The starting design is a 93-residue minibinder whose two long helices, joined by a loop, lie across its target, an RNA polymerase sigma factor 70 region 4 type 2 domain-containing protein from Flavobacteriaceae. Nothing here was tested at the bench: all structures and effects on binding are a model's predictions.

Target sequence: MGNEKRDIDLWSQIKKGDVNAYHELYDRYINMLFSFGMQYTNDDALVQDSIHDIFVDLHRYRNTIAADVAIKSYLFKSLQNDIFKKLKSQTKIVRLDIVAEGTYKTESTEDELIFNETTLNKHATLAVALSSLTKKQRYALHLRFSEDLSYEEISSSLEITLESCRTLIYRSLTKLRSKL

Starting design: GGESSEENAARKAKARAELDAAADDYEAKFDEYSKELDKADKIARKLFFDNSDEGRAKRDKALADMAKYTDLKKKLNQDFWNKLVDFAAKMDQ

The two are predicted to dock like this:
Amino acid sequence: MGNEKRDIDLWSQIKKGDVNAYHELYDRYINMLFSFGMQYTNDDALVQDSIHDIFVDLHRYRNTIAADVAIKSYLFKSLQNDIFKKLKSQTKIVRLDIVAEGTYKTESTEDELIFNETTLNKHATLAVALSSLTKKQRYALHLRFSEDLSYEEISSSLEITLESCRTLIYRSLTKLRSKL
Amino acid sequence: GGESSEENAARKAKARAELDAAADDYEAKFDEYSKELDKADKIARKLFFDNSDEGRAKRDKALADMAKYTDLKKKLNQDFWNKLVDFAAKMDQ
């Protein structure tokens, strides 16, 4: 009872920004998550990276995730999904080495992910300025400002280098401002 | 409105100068916070399984810094986007 809290209490405190509750959740589950992740791969660095990434995401999206989520199950499902995502990327890279003939892209519905429609309907100048950007530019700004993704996360999503991502965001914002 | 074309142009020029200054500030702070976040991320990854008292304390500090700069970057993005929207509203006038 003293220093031990139920998962739902920890989660409630994490949603309020309590860093100590976040660390306690991490400490509670880190070894279980690692053992679980190693069932899917022998790559311990990949599993460590996945655990790190899901905890960063837990913090980032804490206000979007339901207050009554079963946080243990959420963590294990998130880890499984992230490991499979990383393993799929490794297989895709190897496949690209084998298949010199084909190019595959991950396609997204970028136009459906750009900024709140109500805001755009109220601000004609903004809507016109956004329409002057390429789909890639608009999607990058959406990831930055609507999804709050880092340069690292955006660059991974767009499959470009970190430096190219910084340039893309900078140029997209500069172009947007010039068209306002 | 009773605003002259010269007064309108001056008002819009002032608003644009303010937006450009805000954009420079945004980029500088985003780069600063990104550097601090990257630094903390590297420390946390290096010490991931270090269960010594010193290693655990350094890792916990790094995780706290990551949380701090993640939140600061989120607020920075929201604040700057609101300034963009406000500027667009001024240009619609």

The binder touches two regions. Its loop and the adjoining helical turns meet the target's N-terminal part, around Tyr26 and His52. Farther from the loop, the binder's Tyr26, Phe30, Phe80, Trp81 and Phe87 rest against the target's C-terminal part, while its Asp20 and Asp31 form salt bridges with target Arg177 and Arg166. Each round mutates the working design, the best so far, and is judged against it.

Round 1 changes Phe30 to Tyr in the first helix. With this mutation, the binder is predicted to grip the target far better. Both rings lie against target Arg144 and Tyr151, and binder Leu19 now reaches target Arg177. The added hydroxyl may suit these polar neighbours, though the contacts hardly explain so large a gain. Tyr30 is kept.

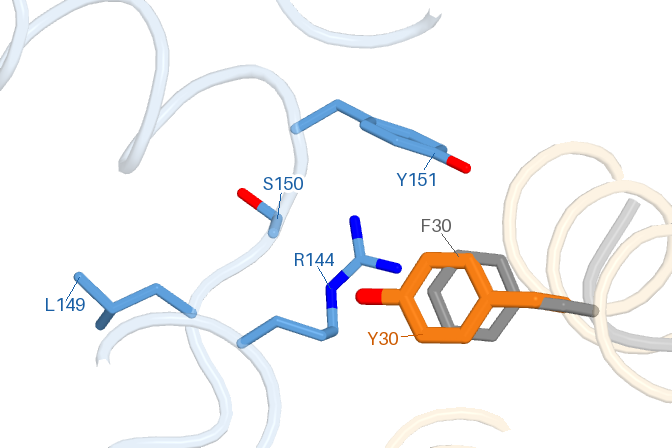
Phe30 to Tyr beside target Arg144, Leu149, Ser150 and Tyr151, with the old side chain gray, the new one orange and target residues blue. Here and below, any dashes link polar atoms that lie close in one sampled model; the text follows the consensus of the predictions, so the two can differ.

Round 2 changes Lys74 to Leu and Phe87 to Glu in the second helix. There is reason to expect much weaker binding. Leu74 keeps the contact with target Asp148 and adds target Arg60, but offers the acid no positive charge. Glu87 loses the ring's hold on target Leu180. Either could be responsible, and both are dropped.

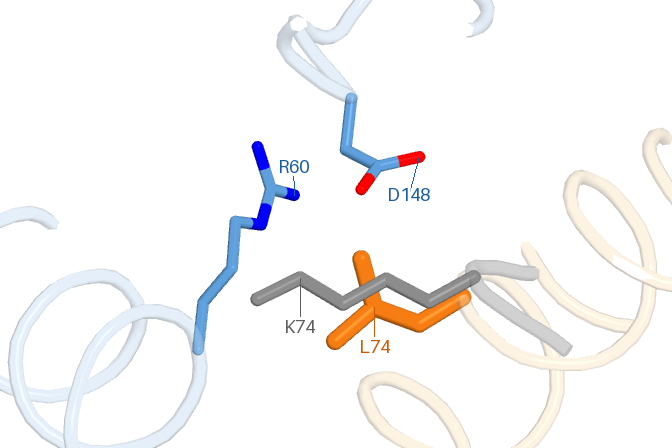
Lys74 to Leu, with target Arg60 and Asp148.

Round 3 changes Tyr26 to Trp in the first helix and Phe49 to Leu in the loop. Probably, the pair leaves the binder holding far less tightly. The model can no longer place it reliably. Binder Tyr26 had hydrogen-bonded to target Arg144 and touched Phe145 and Leu173, while Phe49 met target Ile30, Phe34 and Gln48. Either ring may be hard to replace, and both stay.

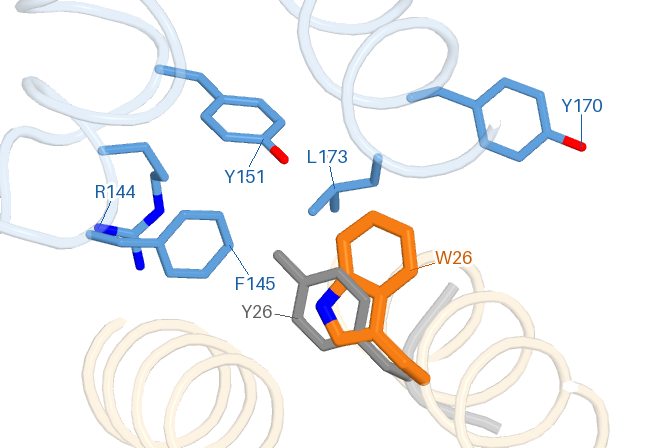
Tyr26 to Trp, with target Arg144, Phe145, Tyr151, Tyr170 and Leu173.

Round 4 changes Ala23 to Leu and Val85 to Leu, one in each helix. The predicted grip is far worse, with no dependable pose. Ala23 sat against target Arg177 and Val85 against target His123. Larger side chains may crowd either spot, and neither is kept.

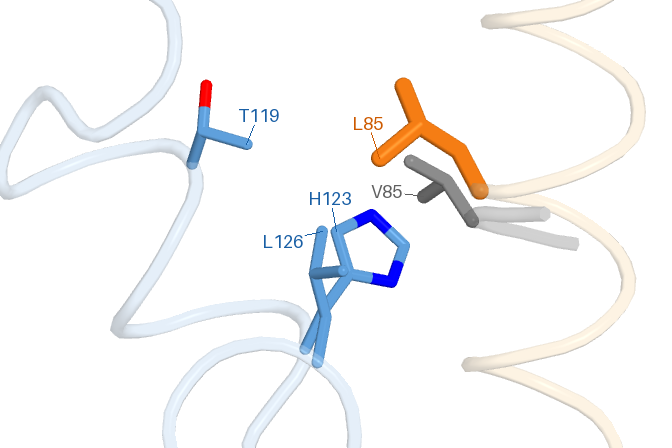
Val85 to Leu, with target Thr119, His123 and Leu126.

Round 5 changes Arg45 to Trp, late in the first helix. Binding is expected to be much weaker. The arginine formed salt bridges with target Asp49 and Asp53 and leaned on His52. Tryptophan finds no lasting partner, the binder shifts, and its Asp41 loses target His52. That acidic patch seems to favor a positive charge, so Arg45 stays.

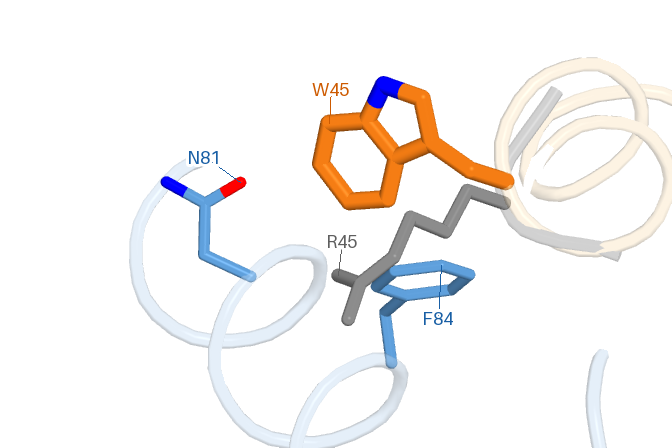
Arg45 to Trp, with target Asn81 and Phe84 and the old binder laid onto the new pose.

Round 6 changes Asp92 to Val, near the end of the second helix. This probably leaves the binder attached far less tightly, and its placement becomes uncertain. Asp92 hydrogen-bonded to the side chain and backbone of target Thr125, which valine's hydrocarbon side chain cannot do. The mutation is dropped.

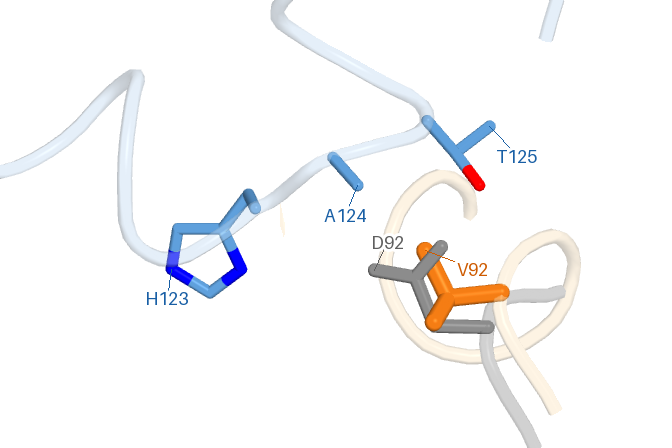
Asp92 to Val, with target His123, Ala124 and Thr125 and the variant laid onto the earlier pose.

Round 7 changes Phe48 to Tyr in the loop and Leu84 to Met in the second helix. With both, the modelled binder grips better. Tyr48 retains target Tyr26, Ile30, Gln48 and Ile51 but loses His52. Position 84 trades target Arg177 for Leu176, plausibly a better partner for a flexible, nonpolar side chain. This round cannot divide the credit, and both are carried forward.

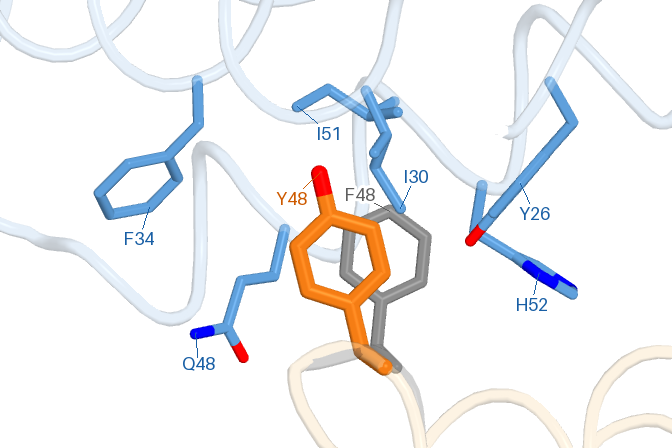
Phe48 to Tyr, with target Tyr26, Ile30, Phe34, Gln48, Ile51 and His52.

Round 8 changes Tyr30 to Asp. There is reason to expect weaker binding. Asp30 gains a salt bridge to target Arg144 and a hydrogen bond to target Tyr151. However, binder Tyr26 loses its bond to that arginine, and binder Asp31 its bridge to target Arg166. The new charge apparently fails to repay the loss of the ring and these links, so Tyr30 stays.

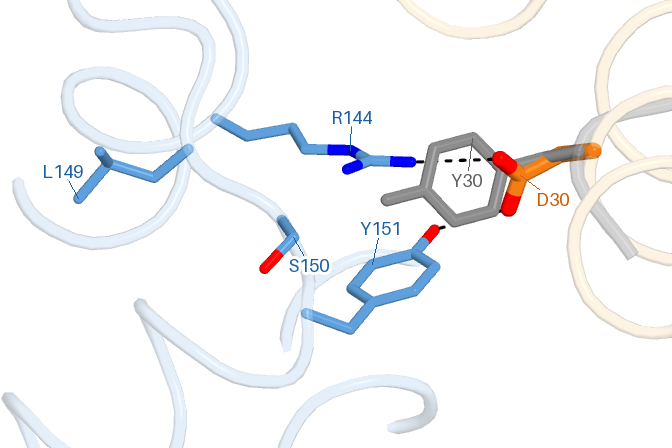
Tyr30 to Asp, with target Arg144, Leu149, Ser150 and Tyr151.

Round 9 changes Leu19 to Tyr in the first helix. Probably, the binder holds far less tightly, and no trustworthy pose emerges. Leucine rested against target Arg177, where a long, rigid ring may not fit. Leu19 remains.

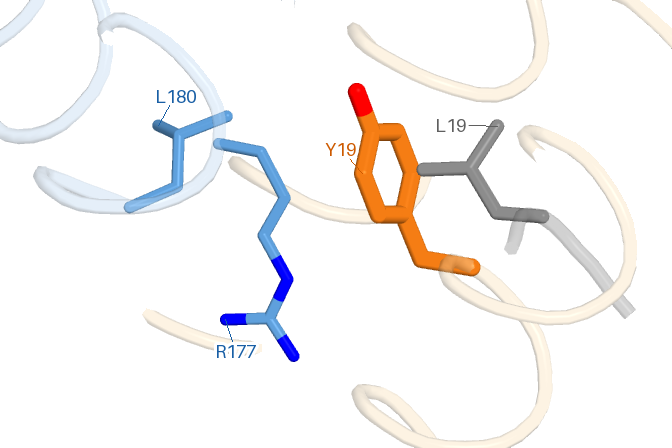
Leu19 to Tyr, with target Arg177 and Leu180.

Round 10 returns Tyr48 to Phe and changes Asp60 to Gly in the second helix. The predicted grip is about the same. Phe48 gives up target Tyr26 and gains Phe34 and His52. Gly60 escapes a like charge at target Asp27 but nearly loses contact with target His23. Unless these effects cancel, Met84 is the likelier source of the gain in round 7. The working design is unchanged.

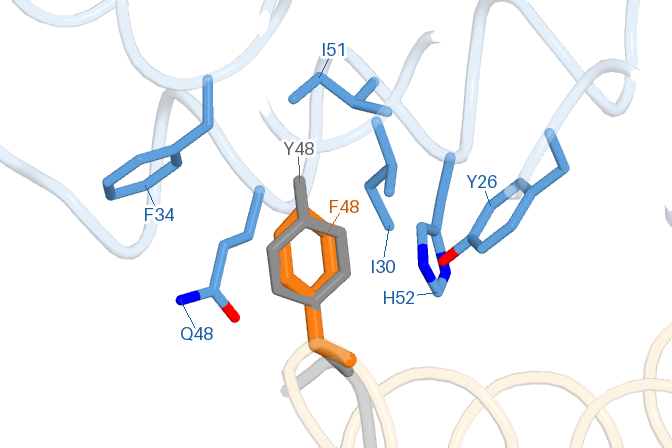
Tyr48 to Phe, with target Tyr26, Ile30, Phe34, Gln48, Ile51 and His52.

Round 11 pairs Leu19 to Tyr with Asp71 to Leu in the second helix. Binding is expected to be much weaker, and the model settles on no clear arrangement. Leu71 cannot reproduce the acid's hydrogen bond to target His59 or salt bridge to Arg62. Since Tyr19 alone did similar harm, Leu71's own cost is unknown. Both are dropped.

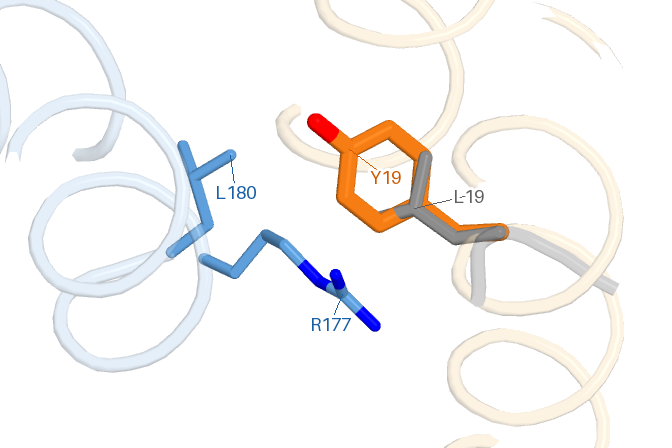
Leu19 to Tyr, shown with target Arg177 and Leu180.

Round 12 changes Arg56 to Pro and Phe87 to Tyr, both in the second helix. The binder probably holds about as tightly as before. Neither Arg56 nor Pro56 has a consistent partner here, and Tyr87 meets target Leu180 as phenylalanine did, suggesting that either ring serves. Neither mutation is adopted.

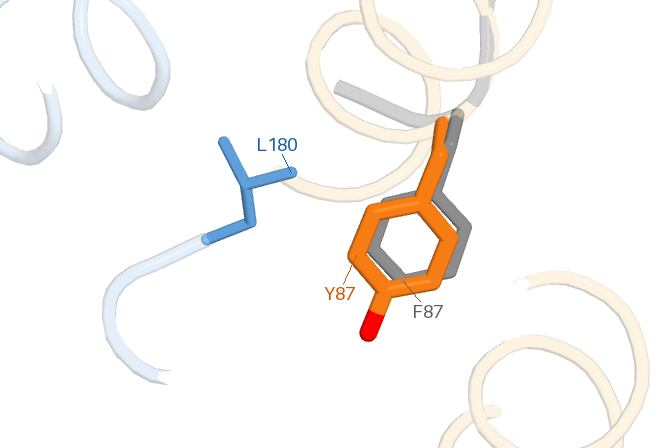
Phe87 to Tyr, with target Leu180.

Round 13 changes Lys74 to Phe and Ala89 to Ile in the second helix. The computed grip is far worse, and the pose is unreliable. Phenylalanine removes the positive charge beside target Asp148, while isoleucine adds bulk where alanine only grazed target His123. Their effects cannot be separated, and both are dropped.

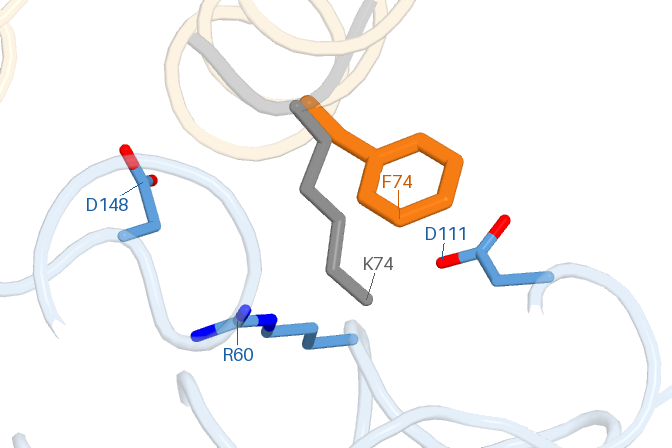
Lys74 to Phe, with target Arg60, Asp111 and Asp148.

Round 14 changes Tyr30 to Glu. There is reason to expect weaker binding. Glu30 bridges to both target Arg144 and Arg166 and still touches Tyr151, while binder Asn77 loses its bond to the backbone of target Arg144. As with aspartate, salt bridges seem a poor substitute for a broad ring. Tyr30 stays.

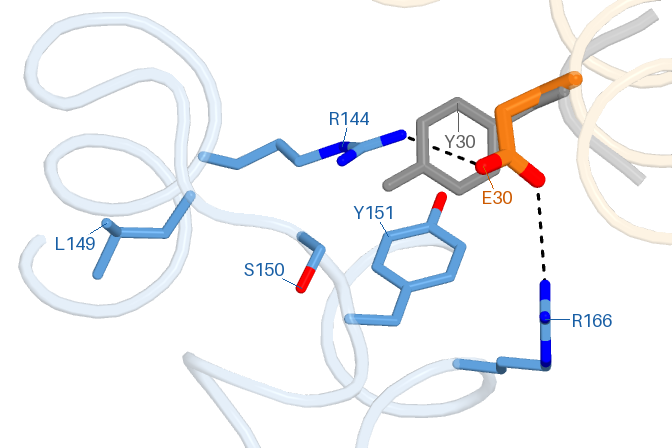
Tyr30 to Glu, with target Arg144, Leu149, Ser150, Tyr151 and Arg166.

Round 15 changes Ala88 to Pro, late in the second helix. Probably, this leaves the binder holding more tightly. The contact moves from target Leu126 to Thr125, and binder Asp92 loses a hydrogen bond to that threonine. Proline usually disrupts helices, but here it may usefully reshape the tip; the contacts alone do not account for the gain. Pro88 joins the working design.

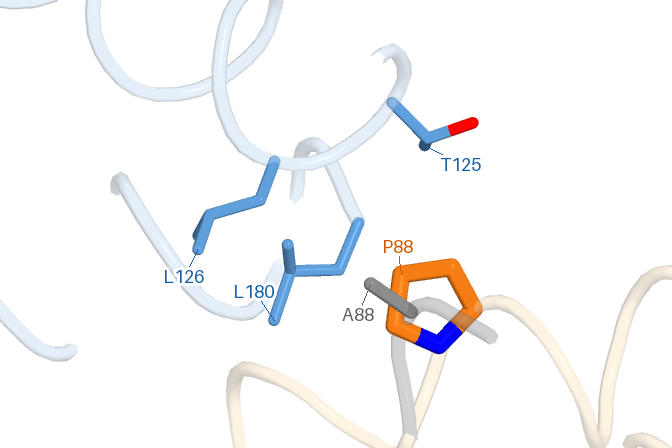
Ala88 to Pro, with target Thr125, Leu126 and Leu180.

Round 16 changes Phe87 to Leu. The binder is predicted to grip far worse and cannot be positioned with confidence. Phe87 lay against target Leu180. Since tyrosine was tolerated here, the site seems to need an aromatic ring and not merely a nonpolar side chain. Phe87 stays.

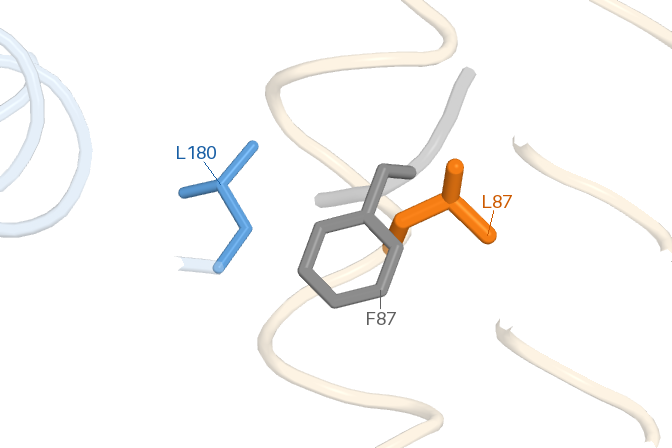
Phe87 to Leu, with target Leu180.

Round 17 changes Ala23 to Ser and Lys74 to Glu. Much weaker binding is expected, with no well-defined pose. Serine makes the contact with target Arg177 more polar, and glutamate would put a negative charge beside target Asp148. Repulsion is plausible but not isolated, and both are dropped.

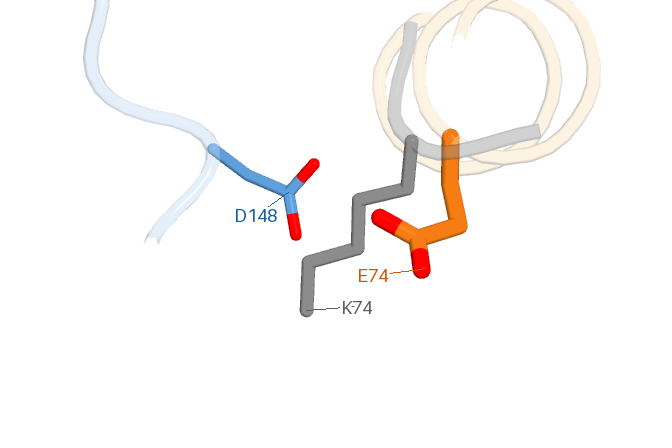
Lys74 to Glu, with target Asp148 and the variant laid onto the earlier pose.

Round 18 changes Lys73 to Gln and Asn77 to Asp in the second helix. The binder probably holds about as tightly, although it shifts. Position 73, which only brushed target Ser150, now bonds through its backbone to target Tyr151. Position 77 keeps target Phe145 but exchanges hydrogen bonds with Arg144 and Asp148 for one with Tyr151, and adds Ile169 and Leu173. Binder Tyr26 loses target Arg144 and Phe145 while gaining Tyr170 and Leu173. The trades appear to balance, and neither mutation is kept.

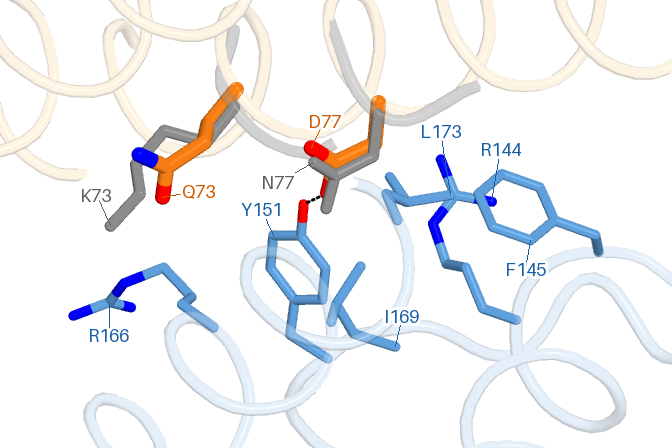
Asn77 to Asp and Lys73 to Gln, with target Arg144, Phe145, Tyr151, Arg166, Ile169 and Leu173 and the old binder laid onto the new pose.

The best design overall comes from round 15, carries Tyr30, Tyr48, Met84 and Pro88, and is predicted to bind far better than the start.

Final design: GGESSEENAARKAKARAELDAAADDYEAKYDEYSKELDKADKIARKLYFDNSDEGRAKRDKALADMAKYTDLKKKLNQDFWNKMVDFPAKMDQ

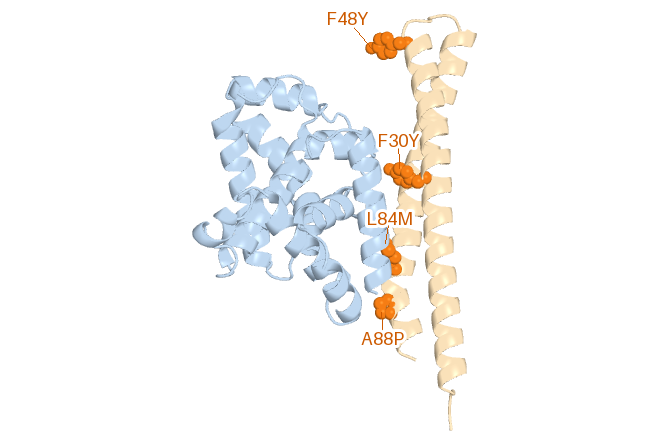
The whole final complex, with the target pale blue, the binder pale orange and the side chains that differ from the start as orange spheres.

The final interface is confidently modelled and centres on the target's C-terminal part. There the predictions favor a nonpolar core: binder Phe80, Trp81 and Met84 covering target Phe115, Phe145, Leu173 and Leu176, an aromatic ring at 87 against target Leu180, and Val85 and Pro88 beside target His123 and Thr125. They favor tyrosines at binder positions 26 and 30, both of which hydrogen-bond to target Arg144 in the final model. Around the edge, binder Asp20 and Asp31 pair with target Arg177 and Arg166, Leu19 and Ala23 fit against target Arg177, and Lys74 and Asn77 meet target Asp148.

The predictions disfavor an acid at binder position 30, tyrosine at 19, leucine at 87, tryptophan at 45 and valine at 92, although the last two positions lie outside the final interface. Replacing Ala23 or Lys74 also looks risky, but those were only changed alongside other mutations.